The target is DUF402 domain-containing protein.

Target sequence: MSVNSAEPPIEVDVILVKAGRTKIRYPAGLLHDDGTRLAVRAPWAGDGVRDFGFVRFEAGDVFTEYYWRDRWYSVKEVRTAAGVLKGWYCDITRPAVRTGTELVVEDLDLDLWRSADGADVRRLDEDEFAESGLTDRDPEAAAAAVAALEELERLARGDGFTGLLE

Starting minibinder: RSKPSIREWLYRESQALKVFKRVKNKNLSDEELKEILRKALLMEEGEFEEEFLYFFEKLKEKLKEYNQ

The two are predicted to dock like this:
């Protein structure tokens, strides 16, 4: 009998901030935090199916989400409840900050999708980033955001995220 | 102007379901439902009105079906 199985799971609130406002807040199970990278897991608690054309999300799909204190992105691995990989949804963000049970991530409006087989890689929301004014307001952050998207796209169009997420 | 990201859509779908479960046995006015829904979706009045109305119409549709 393992005594470790009796310890309560640690839960954190994932908090996505955009333009000074909280846009998303949900609980997720903390898988690990090594001081640089954090991983959390939560099922999508939605209703039925949400179909974006290039990807369908279903109630019970499981998101395993990776955040970094030193990288300008997050990567979310999406599997069905039965464990079948759908792909990866990536956000361009400022580096994550965890305080106690709150994991705060500031969204910078750029996103990327990679399908499970790597055949479908698409940048998302570039018009929103262009309209955000970040380039004028904080040119260093805007440059970091663009570089982060380029890094993720290079990985997505190449061998994928296996090395990044191990 | 801006469309919601996939992440924002998925979040709001889950929150809308929570609202439905909370209110399905209550006889609330449209204005009371809207107020509850705005708080759950983290939307202020005047923001994302097309998206908000989409979720409000879906909520009303689910309540109608539940009462059938």
């Amino acid at each position: 009998m393992s005594v470790n199985s009796a310890e309560p799971p640690i839960e954190v609130d994932v908090i996505l901030v955009k333009a000074g406002r909280t846009k998303i807040r949900y609980p997720a199970g903390l898988l690990h935090d090594d001081g640089t990278r954090l991983a959390v897991r939560a099922p999508w608690a939605g209703d039925g199916v949400r179909d974006f054309g290039f990807v369908r999300f279903e109630a019970g799909d499981v998101f395993t989400e990776y955040y970094w204190r030193d990288r300008w992105y997050s990567v979310k691995e999406v599997r069905t409840a039965a464990g079948v990989l759908k792909g990866w949804y990536c956000d361009i963000t400022r580096p994550a900050v965890r305080t106690g049970t709150e994991l705060v991530v500031e969204d910078l409006d750029l996103d990327l999708w990679r399908s499970a087989d790597g055949a479908d890689v698409r940048r998302l929301d570039e018009d929103e980033f262009a309209e955000s004014g970040l380039t004028d307001r904080d040119p260093e952050a805007a440059a970091a955001a663009v570089a982060a998207l380029e890094e993720l796209e290079r990985l997505a169009r190449g061998d994928g995220f296996t090395g990044l997420l191990e | 102007r801006s469309k919601p990201s996939i992440r924002e859509w998925l979040y709001r779908e889950s929150q809308a379901l929570k609202v439905f479960k909370r209110v399905k046995n209550k006889n609330l006015s449209d204005e009371e439902l809207k107020e509850i829904l705005r708080k759950a979706l983290l939307m202020e009045e005047g923001e994302f009105e097309e998206e908000f109305l989409y979720f409000f119409e879906k909520l009303k549709e689910k309540l109608k079906e539940y009462n059938q």

Every structure and outcome here is a prediction, with no binding measurement behind it.

## Candidate 1

In the binder's first helix, E8 forms a salt bridge with target K18 and touches I24, while L10 nestles against target W44, R50, F57 and F63. Do E to F at position 8 and L to E at position 10 improve recognition of the target?

No, predicted recognition worsens sharply, and no reliable bound arrangement emerges. Losing a charge pair and putting a carboxylate among aromatic rings could both be costly. The starting design stays.

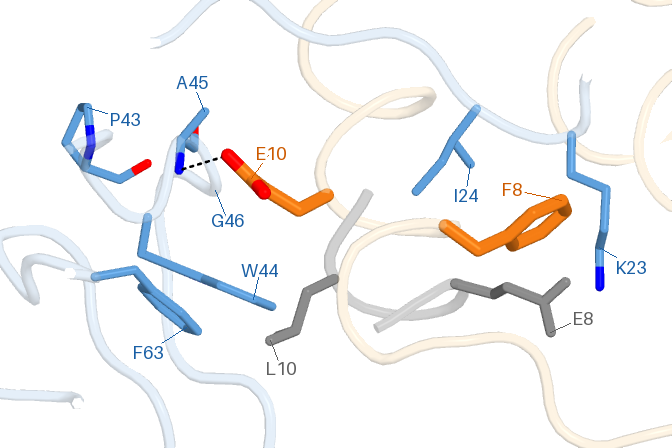
L to E at position 10 and E to F at position 8 near target I24, W44 and F63, with old side chains gray, new ones orange and target residues blue. These views use one predicted model apiece and draw its polar contacts as dashes; only those that persist from model to model count as bonds in the text.

## Candidate 2

Binder R7 touches target L16, I24, K76 and Y89, hydrogen-bonds to Y26 and Y67, and pairs with D91. Binder A16 has no steady partner, and Y54, in the third helix, grazes target R50. Are R to M at position 7, A to R at position 16 and Y to E at position 54 likely to harm binding?

No, they are predicted to help, and all three carry forward. M7 lies against target F63, K76 and Y89, R16 pairs with target D47, and E54 has no lasting contact. Relieving repulsion from K76 and adding a salt bridge may outweigh the lost polar bonds.

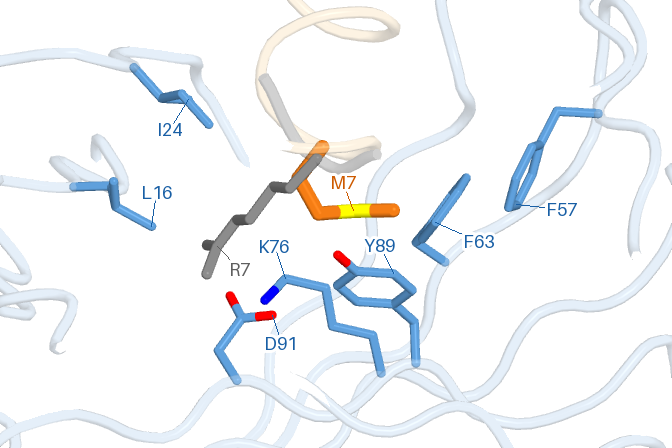
R to M at position 7, beside target F63, K76, Y89 and D91.

## Candidate 3

Binder Y11 rests on target I24 and R25, while E51, in the binder's third helix, has no steady contact. Please excuse the basic question, but what do Y to F at position 11 and E to P at position 51 do to affinity?

They greatly reduce predicted affinity, leaving the binder's placement uncertain. Proline tends to break helices, so it is a likelier cause than the lost hydroxyl, though the edits are not separated.

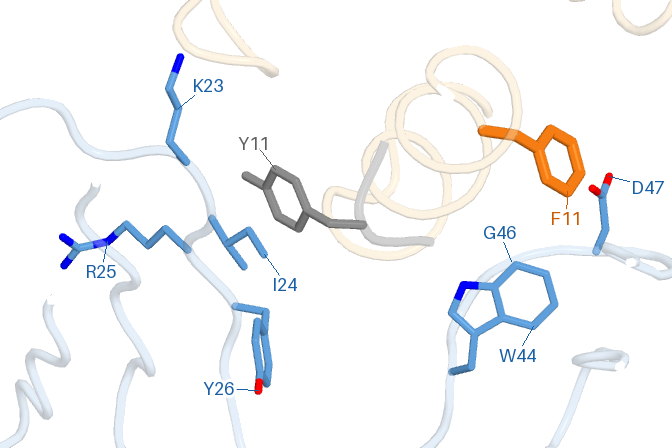
Y to F at position 11, overlaid on the earlier pose near target I24 and R25.

## Candidate 4

Binder I6 sits among target F52, F54, F57 and Y89; binder E57 and L63, in the third helix, lack steady partners. I'm curious: do I to V at position 6, E to K at position 57 and L to I at position 63 hold the target more firmly than the best design so far?

No, far less firmly by prediction, with no dependable complex. Valine may underfill the aromatic pocket, or the other edits may unsettle the binder's fold.

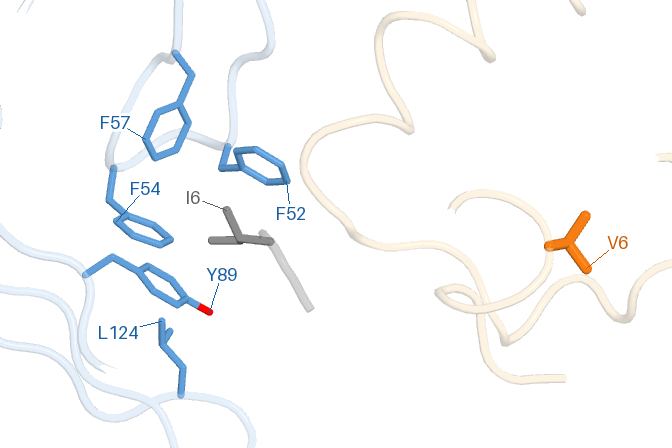
I to V at position 6, overlaid on the earlier pose among target F52, F54, F57 and Y89.

## Candidate 5

The binder's terminal R1 has no steady contact, whereas L10 meets target W44, R50, F57 and F63. Do R to K at position 1 and L to E at position 10 improve recognition?

No, computed recognition is much worse, and the binder cannot be placed reliably. Glutamate at position 10 now features in two large losses, suggesting that this greasy pocket cannot repay the cost of stripping water from a charge.

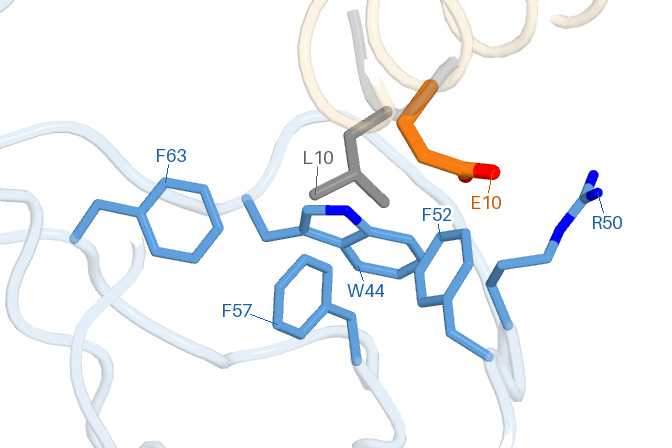
L to E at position 10, near target W44, R50, F57 and F63.

## Candidate 6

Binder R1 is unengaged, L10 occupies the pocket by target W44, and Y11 touches target I24 and R25. Are R to E at position 1, L to A at position 10 and Y to M at position 11 likely to harm binding?

Yes, the predicted harm is large. A10 keeps the backbone hydrogen bond to target W44 and touches W44, F52 and F57, but no longer R50 or F63. M11 meets target I24, Y26 and F63, while binder I6 loses target F57. Alanine probably leaves a gap, and losing the ring at position 11 may add to the cost.

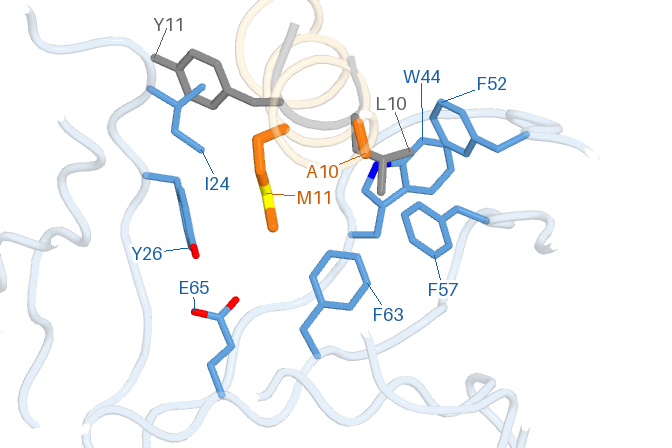
L to A at position 10 and Y to M at position 11, near target I24, Y26, W44 and F63.

## Candidate 7

Binder S2 brushes target E128, L10 fills its aromatic pocket, and loop residue L42 lies on target T22, K23 and I24. What do S to R at position 2, L to V at position 10 and L to Y at position 42 do to affinity?

They leave predicted affinity about the same and are not kept. R2 pairs with target D109 and E128, V10 trades target R50 for F52, and Y42 adds target R25. Binder Y11 leaves R25 for target F63 and hydrogen bonds to Y26 and E65. These gains may offset a smaller side chain at position 10.

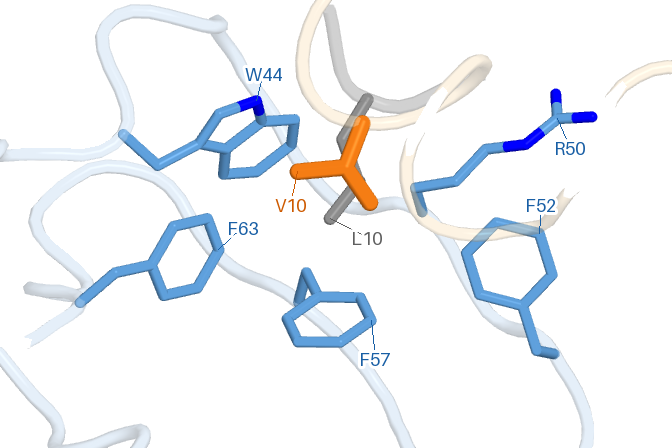
L to V at position 10, among target W44, F52, F57 and F63.

## Candidate 8

Binder I6 contacts target F52, F54, F57 and Y89, and loop residue E44 forms a salt bridge with target R21. Do I to L at position 6 and E to S at position 44 leave the target more firmly bound?

No, modelled binding is far weaker, without a trustworthy arrangement. Leucine branches differently from isoleucine and may fit the rings poorly, although removing the loop's charge could also matter.

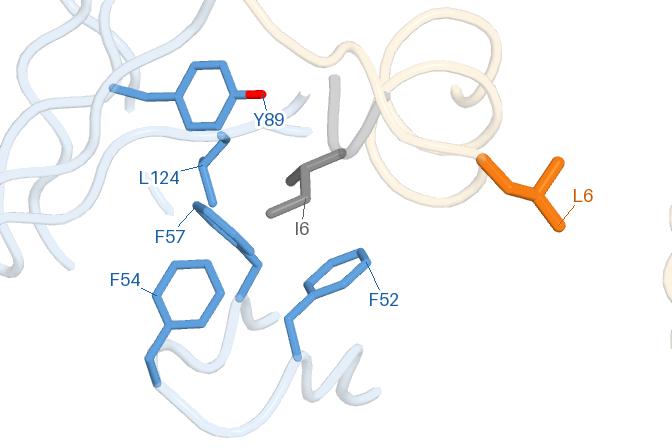
I to L at position 6, overlaid on the earlier pose beside target F52, F54, F57 and Y89.

## Candidate 9

Binder R1 has no lasting partner, and M7 lies against target F63, K76 and Y89. Do R to Q at position 1 and M to F at position 7 confer better recognition?

No, predicted recognition falls steeply, and no convincing complex forms. A rigid ring may be too bulky for a space that accepts flexible methionine.

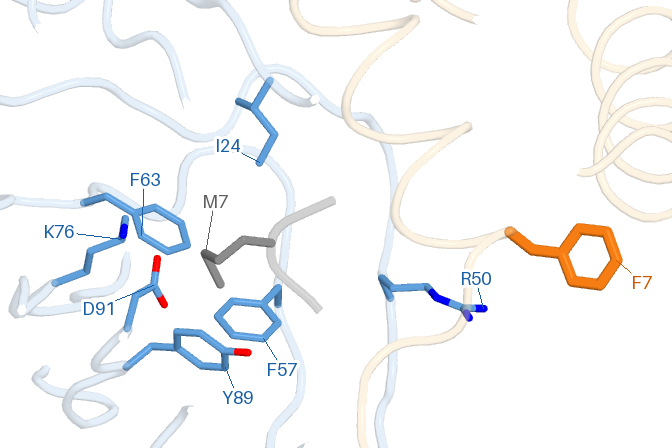
M to F at position 7, overlaid on the earlier pose near target F63, K76 and Y89.

## Candidate 10

In the binder's loop, E44 pairs with target R21, and E47 with both R21 and K23. Are E to D at position 44 and E to M at position 47 likely to be harmful?

No, they are predicted to be roughly neutral, and the best design so far stands. Neither new residue holds a steady contact, and binder L42 loses target T22 and K23. These salt bridges may contribute little, perhaps because water competes for the charges.

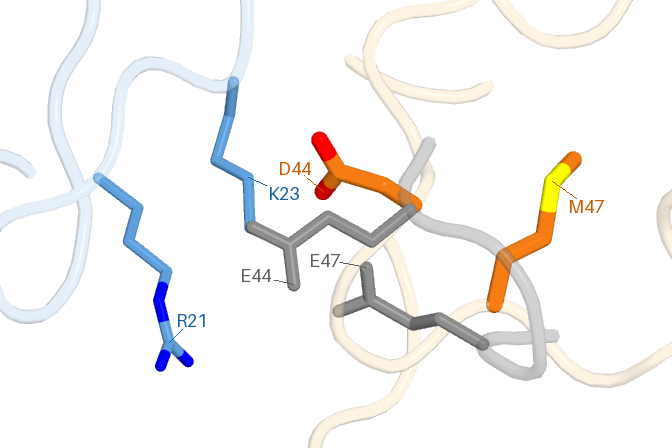
E to D at position 44 and E to M at position 47, beside target R21 and K23.

## Candidate 11

In the binder's first helix, Y11 rests on target I24 and R25, and S14 touches target A45. What happens to affinity with Y to F at position 11 and S to Q at position 14?

Predicted affinity rises, and both edits carry forward. F11 preserves the ring's contacts, while Q14 still touches A45 and adds a hydrogen bond to its backbone. Glutamine's longer reach plausibly helps, though it is not tested alone. The tolerated phenylalanine also points toward proline as the trouble in candidate 3.

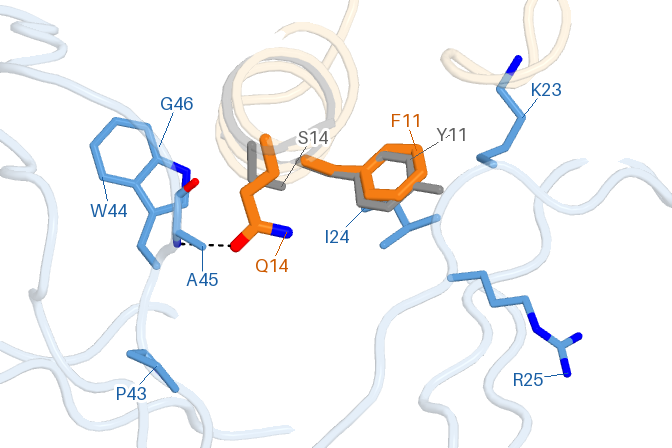
S to Q at position 14 and Y to F at position 11, near target I24, R25 and A45.

## Candidate 12

Binder E13 touches target W44 and pairs with R50, but lies near the target's negative D47. Binder R22, further along the helix, has no steady contact. I'd appreciate your insight: do E to D at position 13 and R to E at position 22 bind the target more firmly than the best design so far?

Yes, more firmly by prediction, and both are kept. D13 retains W44 and R50 without the close approach to D47, and E22 remains unengaged. The shorter acid may ease repulsion, though the shift in overall charge could contribute.

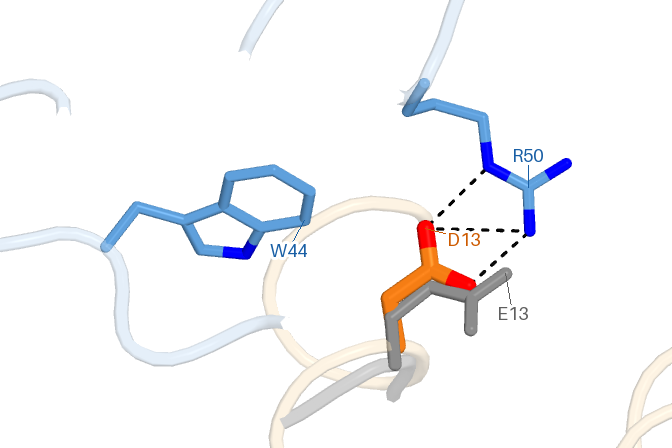
E to D at position 13, beside target W44 and R50.

## Candidate 13

Binder R1 now skims target E128 and E131, while L10 still meets target W44, R50, F57 and F63. Do R to N at position 1 and L to I at position 10 improve recognition?

No, computed recognition worsens. N1 has no steady partner, yet I10 keeps all of leucine's contacts and adds target F52. The contacts do not explain the loss; isoleucine's weaker preference for helices is one possibility.

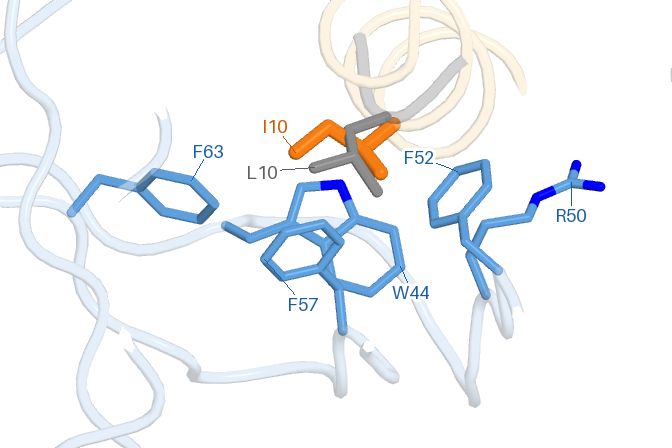
L to I at position 10, among target W44, R50, F52, F57 and F63.

## Candidate 14

Binder M7 touches target F63, K76 and Y89, and a helical turn away L10 meets target W44, R50, F57 and F63. Are M to L at position 7 and L to V at position 10 likely to harm binding?

Yes, severe harm is predicted. L7 keeps the same partners, V10 exchanges target R50 for F52, and binder F11 loses target R25. Valine is tolerated alongside other edits in candidate 7, so the cause may be leucine's branched shape at position 7, or the absence of that candidate's compensating contacts.

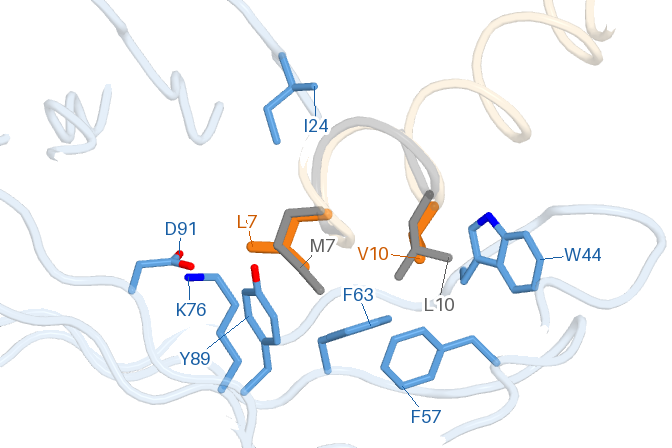
L to V at position 10 and M to L at position 7, near target W44, F63, K76 and Y89.

## Candidate 15

Binder K3, just before the first helix, pairs with target D127 and E128, and R16 pairs with target D47. What do K to R at position 3 and R to K at position 16 do to affinity?

They reduce predicted affinity greatly. R3 pairs with target D125 instead and makes a backbone hydrogen bond with E128. K16 loses D47, and binder L17 and E54 lose target G46 and R50, respectively. Both edits preserve charge, so reach and geometry probably matter at one or both sites.

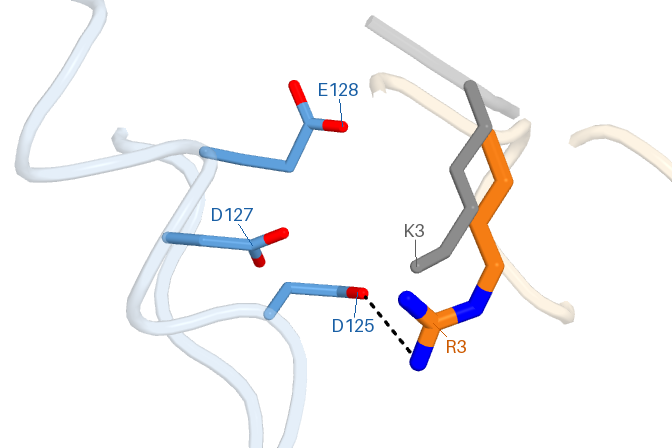
K to R at position 3, beside target D125, D127 and E128.

## Candidate 16

Binder R1 only grazes target E128 and E131, while R12, in the first helix, sits near the target's positive K23. Do R to G at position 1 and R to Y at position 12 leave the target more firmly bound?

Yes, modelled binding is firmer, and both edits are kept. G1 brushes E128, and Y12 has no steady contact. Binder L42 gains a backbone hydrogen bond with target R21, while binder E54 loses its salt bridge to target R50. Less repulsion near K23 is a plausible reason, although neither edit is isolated.

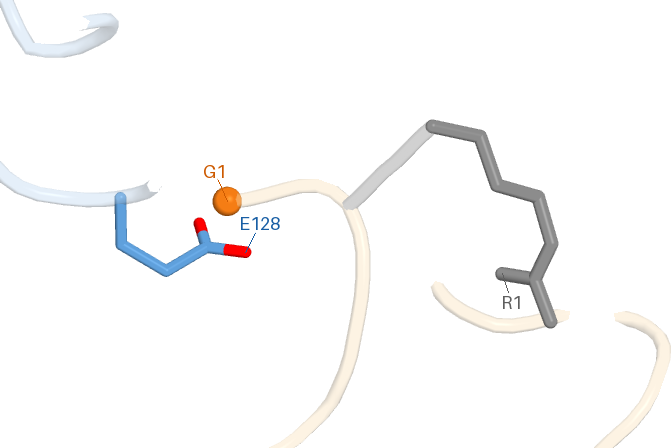
R to G at position 1 near target E128, with the old binder overlaid on the new pose.

## Which design is best overall?

Candidate 16, which also carries the edits of candidates 2, 11 and 12, is predicted to bind far better than the starting design, with a confidently modelled interface.

Final sequence: GSKPSIMEWLFYDQQRLKVFKEVKNKNLSDEELKEILRKALLMEEGEFEEEFLEFFEKLKEKLKEYNQ

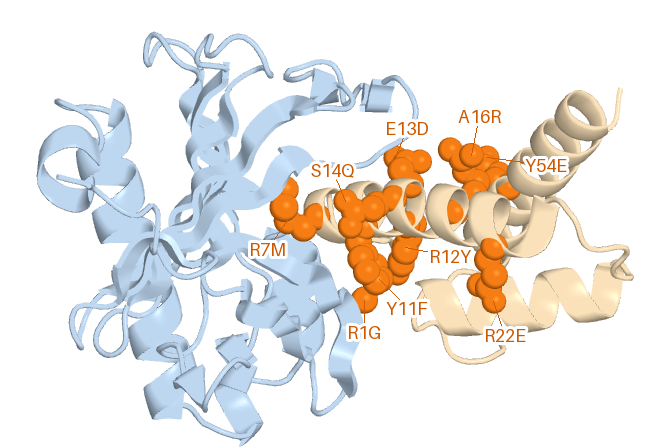
The whole final complex, with the target pale blue, the binder pale orange and side chains that differ from the start as orange spheres.

## What does this target want from a binder?

The predictions favor a helix with a closely fitted hydrophobic face: I6 among target F52, F54, F57 and Y89, flexible M7 against target F63, K76 and Y89, L10 beside target W44, and an aromatic ring at position 11 over target I24 and R25.

Around that core, they favor K3 near the target's acidic D125, D127 and E128, a short acid at position 13 for target R50, Q14 for the backbone of target A45, and R16 for target D47. The salt bridges from binder positions 44 and 47 appear dispensable.

The predictions argue against charge or a very small side chain at position 10, positive residues facing target K76 or K23, and proline within a helix. Even conservative edits at positions 6, 7 and 10 deserve caution, although each is tested only alongside other changes.